A binder for this site on a bacterial Lrp/AsnC family transcriptional regulator has two kinds of chemistry to satisfy. A helical surface presents greasy and aromatic side chains, while the strand beside it offers backbone hydrogen bonds and mostly polar side chains. Every structure and outcome here comes from prediction rather than measurement, and real binding may differ.

Target sequence: MKEIDALDKKIIQLLTEDGRMSAGKIAEQLNITPPTVRSRIENLITSGFMRIAGLVNAFKAEFLTIAIVGINLEMHQQLDEKIEQISNLSQVHWAAVVTGKYDIIVEIATTEGIRGIYRFLIEDLPRVGGIRSTESFTVMKARNKWLLLQNGLK

The starting design, an 88-residue minibinder: GDKGLEQAAERLLLAVQHKNKHTGKNKEIRKETIALLKSLLKNKTATPDQLKAAAKAAGFEMKFKPYTDNDSGKGEIKYAFSLRVDYQ

Computed backbone of the complex, before any changes:
Amino acid sequence: MKEIDALDKKIIQLLTEDGRMSAGKIAEQLNITPPTVRSRIENLITSGFMRIAGLVNAFKAEFLTIAIVGINLEMHQQLDEKIEQISNLSQVHWAAVVTGKYDIIVEIATTEGIRGIYRFLIEDLPRVGGIRSTESFTVMKARNKWLLLQNGLK
Amino acid sequence: GDKGLEQAAERLLLAVQHKNKHTGKNKEIRKETIALLKSLLKNKTATPDQLKAAAKAAGFEMKFKPYTDNDSGKGEIKYAFSLRVDYQ
């Protein structure tokens, strides 16, 4: 992946403030050309450094049930394998290896209410194998939580 | 009733029903737990102490934390919960 430079950072900042800002408007603000802006944005996206997407405010999304799940593995040496497998489960928004009480923390979101949380914990996660225990926390209230609703809410 | 307690009762009910389908050990205790949870859901009368006791009896650990809900404009005390599951 190419390193990002000062121009890339300025473009990213503008898109962070307004993801719909046109290449022409960005070019005007930065005193460069629209083709240059489009090329930079394309490179940021194709390299995986940036994604532009619509997000849903989780606080206002009453059709969603969200849970945080701490996961402990049977064998700690399987962390890389298991986080990859767990992150591919359809309800998982993100997964992280963490320090502290748990090996892995995930955020799950579902339109199926409590039944979706149940399916993840009792059906999907056990099929991955190597799970010693979980502790799940249903999110009852959130602030500043934006969700990407694409492929994870079937 | 309290939405967090209703959600906790429903989640526990699903977990106990699943365990009852897949193991014969302690089946009578789980049947009693299922009946209690269904009654608490129907009547919307669940309390944290009842749900903690029901979870323990069925082989689960459930914890509750009160919080103040000011979004309704009433400042109501509501409950958040966690559920621990052991997979061995």

The binder lays its first helix against the target's Ile114, Arg115, Tyr118 and Ile122. Its second strand pairs with the target's backbone at Thr134 and Ser136. Every change is made to the binder, on the best design so far.

Problem 1. The binder's last residue, Gln88, grazes the target's Glu74, Ile131 and Arg132. How is Q88N predicted to fare against the starting design?

Solution. It fares about equally and is set aside. The shorter amide still brushes Glu74 and Arg132, while the binder's Leu83 loses a hydrogen bond to the target's Ser136. Neither difference seems to matter much.

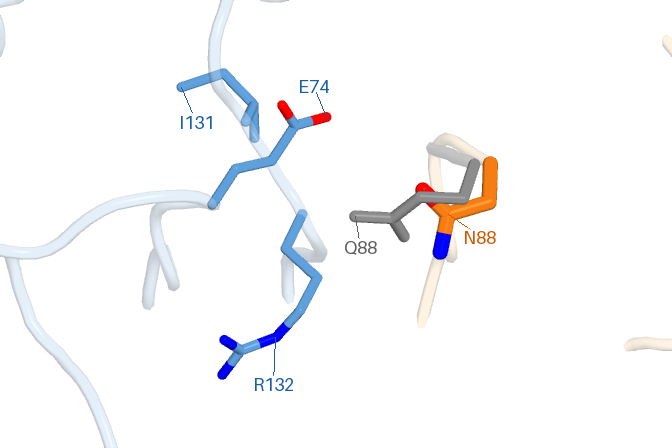
Q88N is shown near the target's Glu74, Ile131 and Arg132, with the old side chain gray, the new one orange and target residues blue. Only one of the repeated predictions is pictured each time, with dashes for its possible hydrogen bonds; the discussion ignores those that don't recur across predictions.

Problem 2. Arg11, in the binder's first helix, rests on the target's Ile114 and hydrogen-bonds to Ser136. The binder's loop residue Tyr87 nestles among the target's Leu121, Pro126 and Ile131 to Thr134, hydrogen-bonding to Thr134 and the Leu121 and Arg132 backbones. Do R11N and Y87W together strengthen predicted binding?

Solution. No, it weakens, and the pair is dropped. No reliable bound arrangement emerges. Tryptophan is bulkier and lacks tyrosine's hydroxyl, and asparagine has less reach than arginine, so either could be responsible.

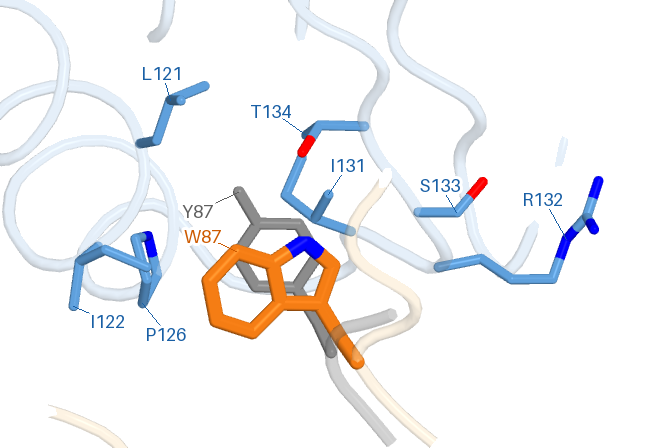
Y87W is shown with the target's Leu121, Pro126, Arg132 and Thr134.

Problem 3. On the binder's strands, Tyr67 lies against the target's Met140, and Asp86 skims Arg132 and Ser133. What is the expected outcome of Y67T with D86N?

Solution. Binding is predicted to be impaired, so both are discarded. The complex cannot be modelled with confidence. Losing the ring on Met140 or the negative charge near Arg132 might explain this.

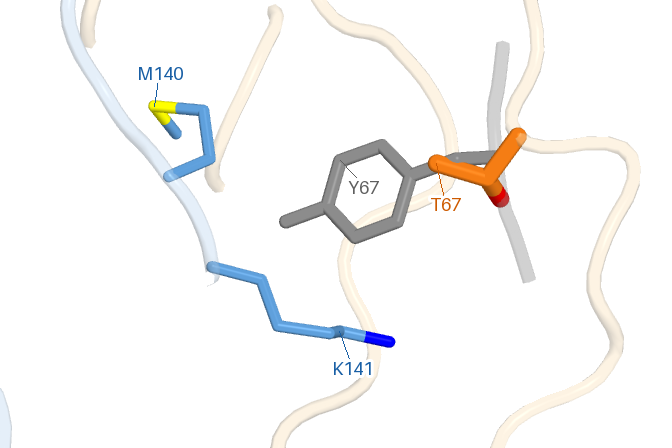
Y67T is shown with the target's Met140 and Lys141.

Problem 4. Val85, in the binder's second strand, shares a backbone hydrogen bond with the target's Thr134. Would V85N be expected to give a better binder?

Solution. No, an equivalent one, which is not kept. The bond survives, probably because it does not involve the side chain.

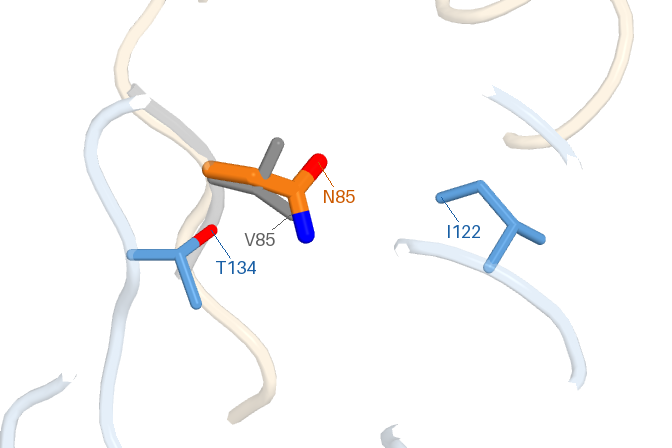
V85N is shown with the target's Ile122 and Thr134.

Problem 5. V85D puts a negative charge at that same backbone-paired position. What is the predicted consequence?

Solution. Modelled binding is essentially unaltered, and valine stays. Aspartate also keeps the bond to the target's Thr134, and the binder's Arg84 now leans on the target's Glu135, without evident benefit.

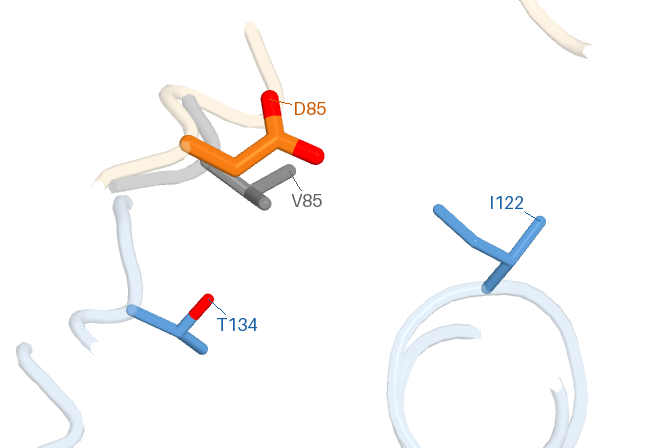
V85D is shown with the target's Ile122 and Thr134.

Problem 6. Phe81, in the binder's second strand, sits against the target's Thr138. How does F81Q fare in the prediction?

Solution. It fares about equally and is not adopted. Glutamine hydrogen-bonds to Thr138, whose methyl and hydroxyl groups can suit either a greasy or a polar partner.

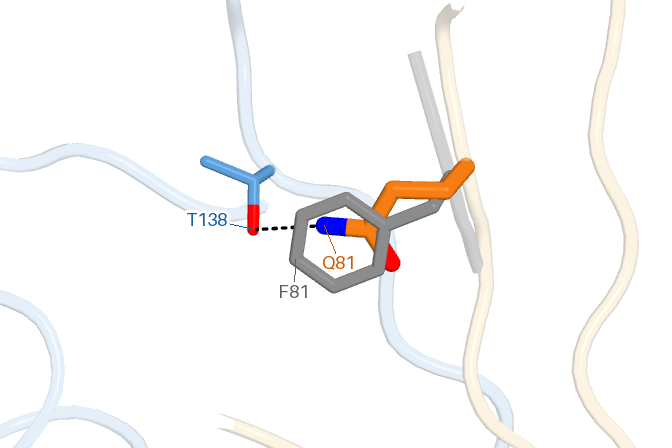
F81Q is shown with the target's Thr138.

Problem 7. Lys63, in the binder's first strand, just reaches the target's Glu135, while Phe81 covers Thr138. Do K63N and F81S strengthen predicted binding?

Solution. No, it stays about the same, and neither is kept. Asn63 has no lasting target contact, and Ser81 only grazes Ser136, Phe137 and Thr138. The ring at 81 therefore looks dispensable.

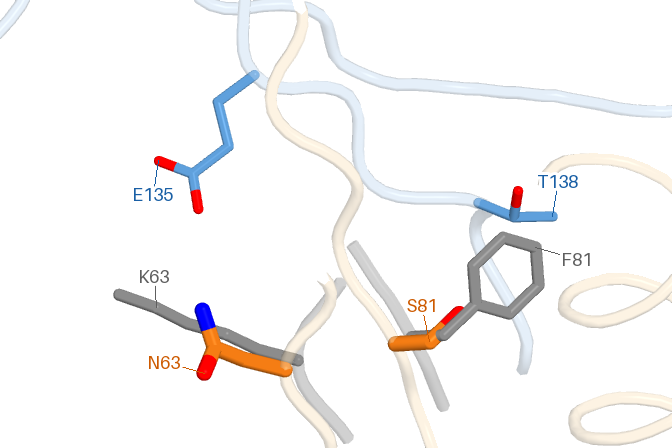
F81S and K63N are shown with the target's Glu135 and Thr138.

Problem 8. Glu10, in the binder's first helix, leans on the target's Ile114. How would you characterise the outcome of E10M?

Solution. Predicted binding is about unchanged, so glutamate remains. Methionine touches the same isoleucine, perhaps adding little to what glutamate's methylene groups already supply.

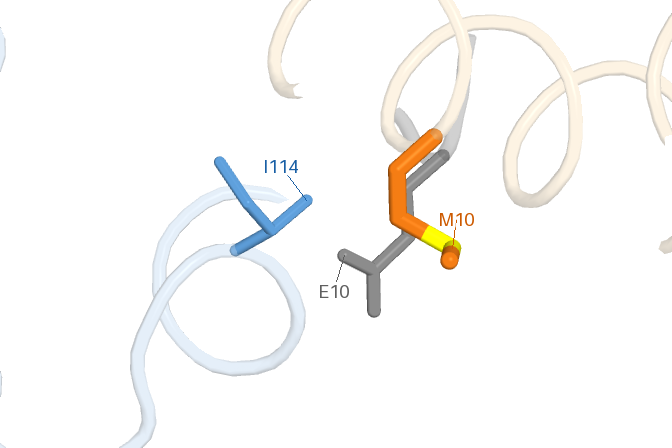
E10M is shown with the target's Ile114.

Problem 9. Ala15, further along that helix, scarcely reaches the target's Tyr118. Would ordering A15M be expected to give a better binder?

Solution. Yes, a better binder is predicted, and it becomes the best design so far. Methionine settles against both Tyr118 and Ile122. Its long, flexible side chain probably covers nonpolar surface that alanine leaves open.

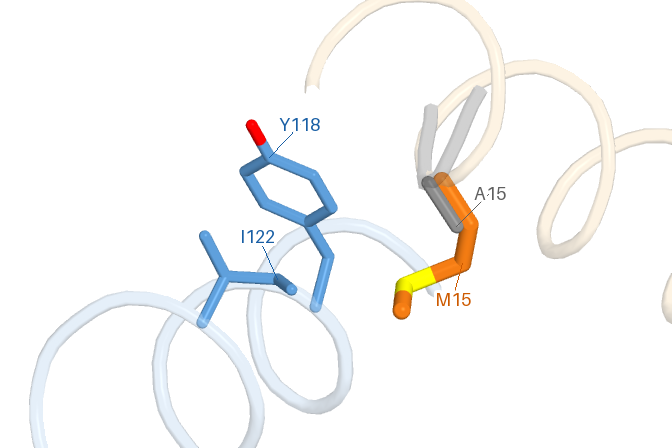
A15M is shown with the target's Tyr118 and Ile122.

Problem 10. With Met15 in place, the binder's terminal Gln88 rests on the target's Arg132. What does Q88N do to predicted binding now?

Solution. It is largely unaltered, and the change is set aside. Asparagine only brushes Glu74 and Arg132, suggesting that closer contact here is worth little.

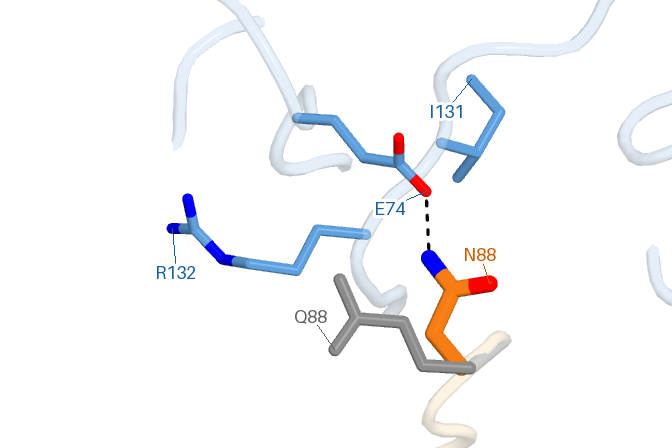
Q88N is shown with the target's Glu74, Ile131 and Arg132.

Problem 11. Thr33, in the binder's second helix, makes no stable contact with the target. How is T33V expected to fare against the best design so far?

Solution. It fares about equally and is left out. Valine has a similar shape and likewise stays clear of the target.

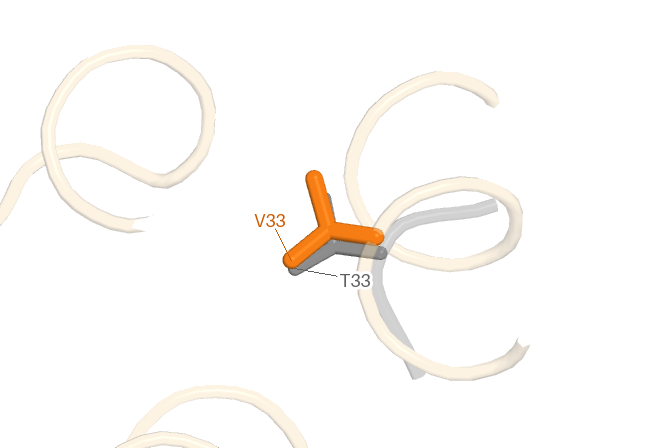
T33V is shown with no target residue close enough to draw.

Problem 12. The binder's Glu10 touches the target's Ile114, and its Val85 pairs with the Thr134 backbone. Do E10I and V85A strengthen predicted binding?

Solution. No, it gets weaker, and both are dropped. Both contacts persist, so they do not explain the loss. Isoleucine is less suited to helices than glutamate, and alanine less suited to strands than valine, but neither change is tested alone.

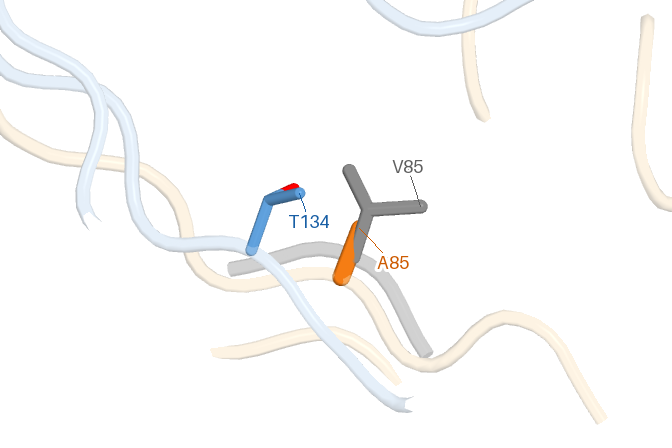
V85A is shown with the target's Thr134.

Problem 13. The binder's Arg11 now lies against the target's Ile114 and Ile117 and hydrogen-bonds to Ser136 and Thr138, while Gln88 rests on Arg132. What is the outcome of R11L with Q88N?

Solution. Predicted binding is greatly improved, and both changes enter the best design so far. Leu11 gives up the hydrogen bonds but fits against Ile114, Ile117 and Tyr118, while Asn88 merely grazes Arg132. The binder's Ser82 also loses its packing with the target's Glu135, and Leu83 one hydrogen bond to Ser136. Since Q88N alone makes little difference, leucine probably supplies the gain, sparing the cost of burying a charge in a greasy patch.

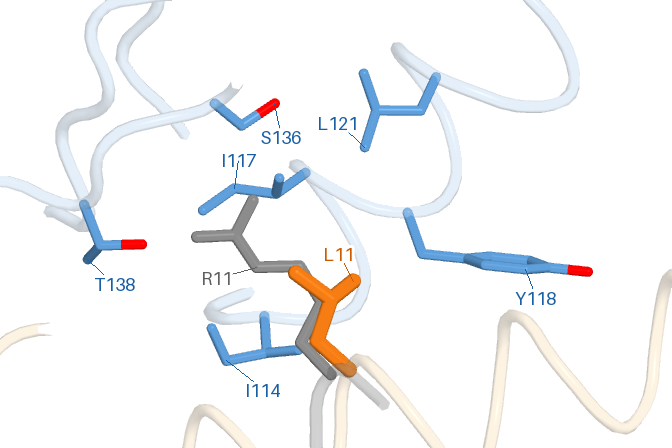
R11L is shown with the target's Ile114, Ile117, Tyr118, Ser136 and Thr138.

Problem 14. Lys78, in the binder's second strand, has no lasting target contact. Would K78R be expected to give a better binder?

Solution. No, an equivalent one, so lysine stays. Arginine keeps the charge and finds no target partner either.

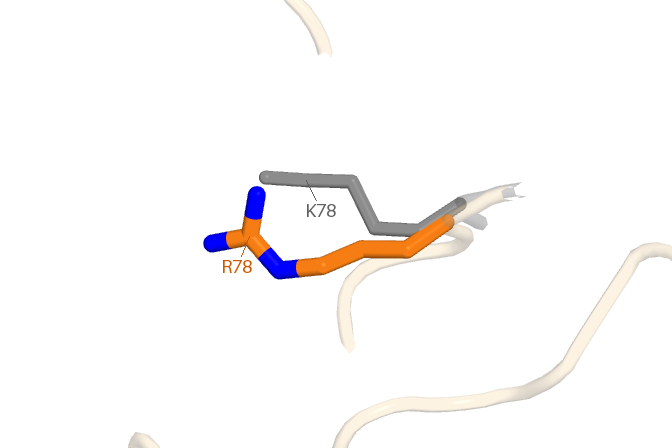
K78R is shown with no target residue within drawing range.

Problem 15. Ser39, in the binder's second helix, is off the interface, and its loop residue Asn70 grazes the target's Lys141. What is the consequence of S39E with N70T?

Solution. Computed binding is about unaltered, and neither is retained. Glu39 stays away from the target, and Thr70 touches Lys141 just as lightly.

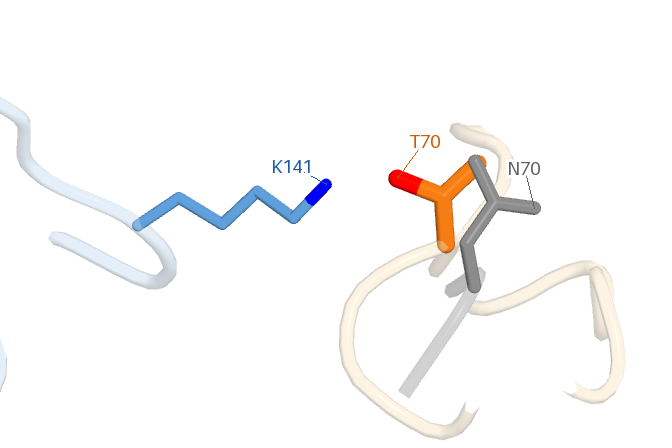
N70T is shown with the target's Lys141.

Problem 16. Leu36, also in the binder's second helix, makes no sustained target contact. How does L36E fare in the prediction?

Solution. It fares about equally and is passed over. The new charge meets nothing on the target, which likely explains the indifference.

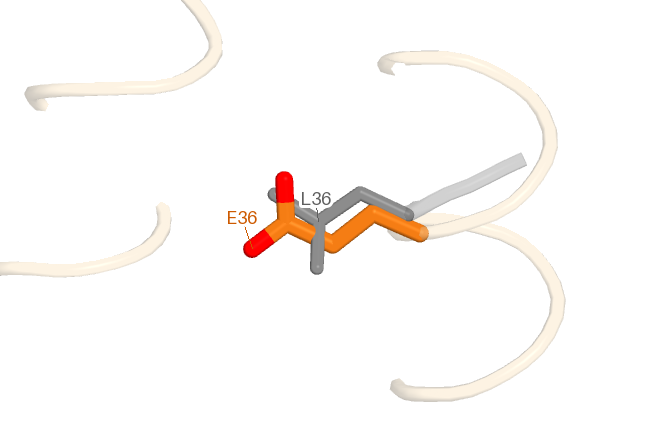
L36E is shown with no target residue near enough to draw.

Problem 17. In the binder's loops, Lys25 is clear of the target and Asn70 brushes the target's Lys141. Do K25E and N70T strengthen predicted binding?

Solution. No, it stays about the same, and both are left out. Glu25 finds no partner, while Thr70 this time hydrogen-bonds to Lys141. Such a peripheral bond may gain little over contact with water.

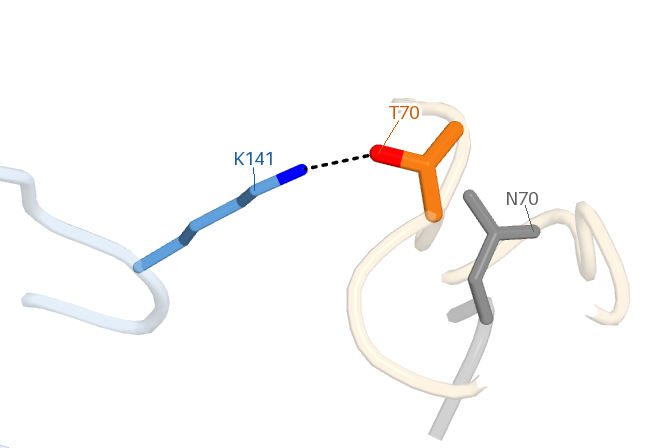
N70T is shown beside the target's Lys141.

Problem 18. Neither the binder's Ser39 nor its Lys78 holds a contact with the target. What is the outcome of combining S39E and K78R?

Solution. Expected binding is about unchanged, and the pair is not adopted. Both new side chains remain off the interface.

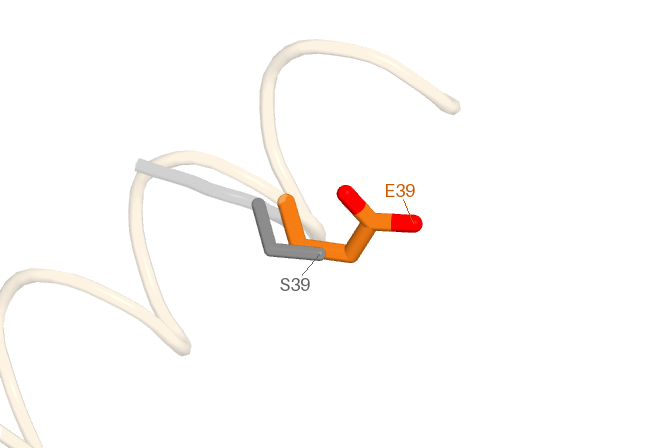
S39E is shown with no target residue close enough to draw.

The best design overall comes from trial 13 and carries R11L, A15M and Q88N. It is predicted to bind far better than the start, with a confidently modelled interface.

Final sequence: GDKGLEQAAELLLLMVQHKNKHTGKNKEIRKETIALLKSLLKNKTATPDQLKAAAKAAGFEMKFKPYTDNDSGKGEIKYAFSLRVDYN

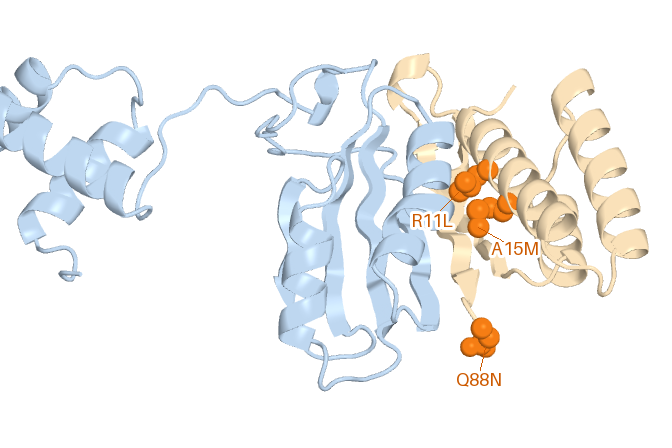
The whole final complex is shown with the target pale blue, the binder pale orange and the side chains that differ from the start as orange spheres.

The predictions favor nonpolar side chains where the binder's first helix meets the target's Ile114, Ile117, Tyr118 and Ile122. Leucine suits binder position 11 and methionine position 15, alongside Leu14 and His18, though a greasier position 10 brings no gain.

They also favor keeping the backbone pairing of the binder's Leu83 and Val85 with the target's Ser136 and Thr134. Position 85 tolerates polar side chains, and position 81 needs no ring. The binder's Tyr87, with its packing and hydrogen bonds, and Tyr67, against the target's Met140, look worth preserving, although each is replaced only alongside another change.

The combinations to avoid are R11N with Y87W, Y67T with D86N, and E10I with V85A. Trading packing for a peripheral hydrogen bond, or altering charges away from the target, offers little predicted benefit.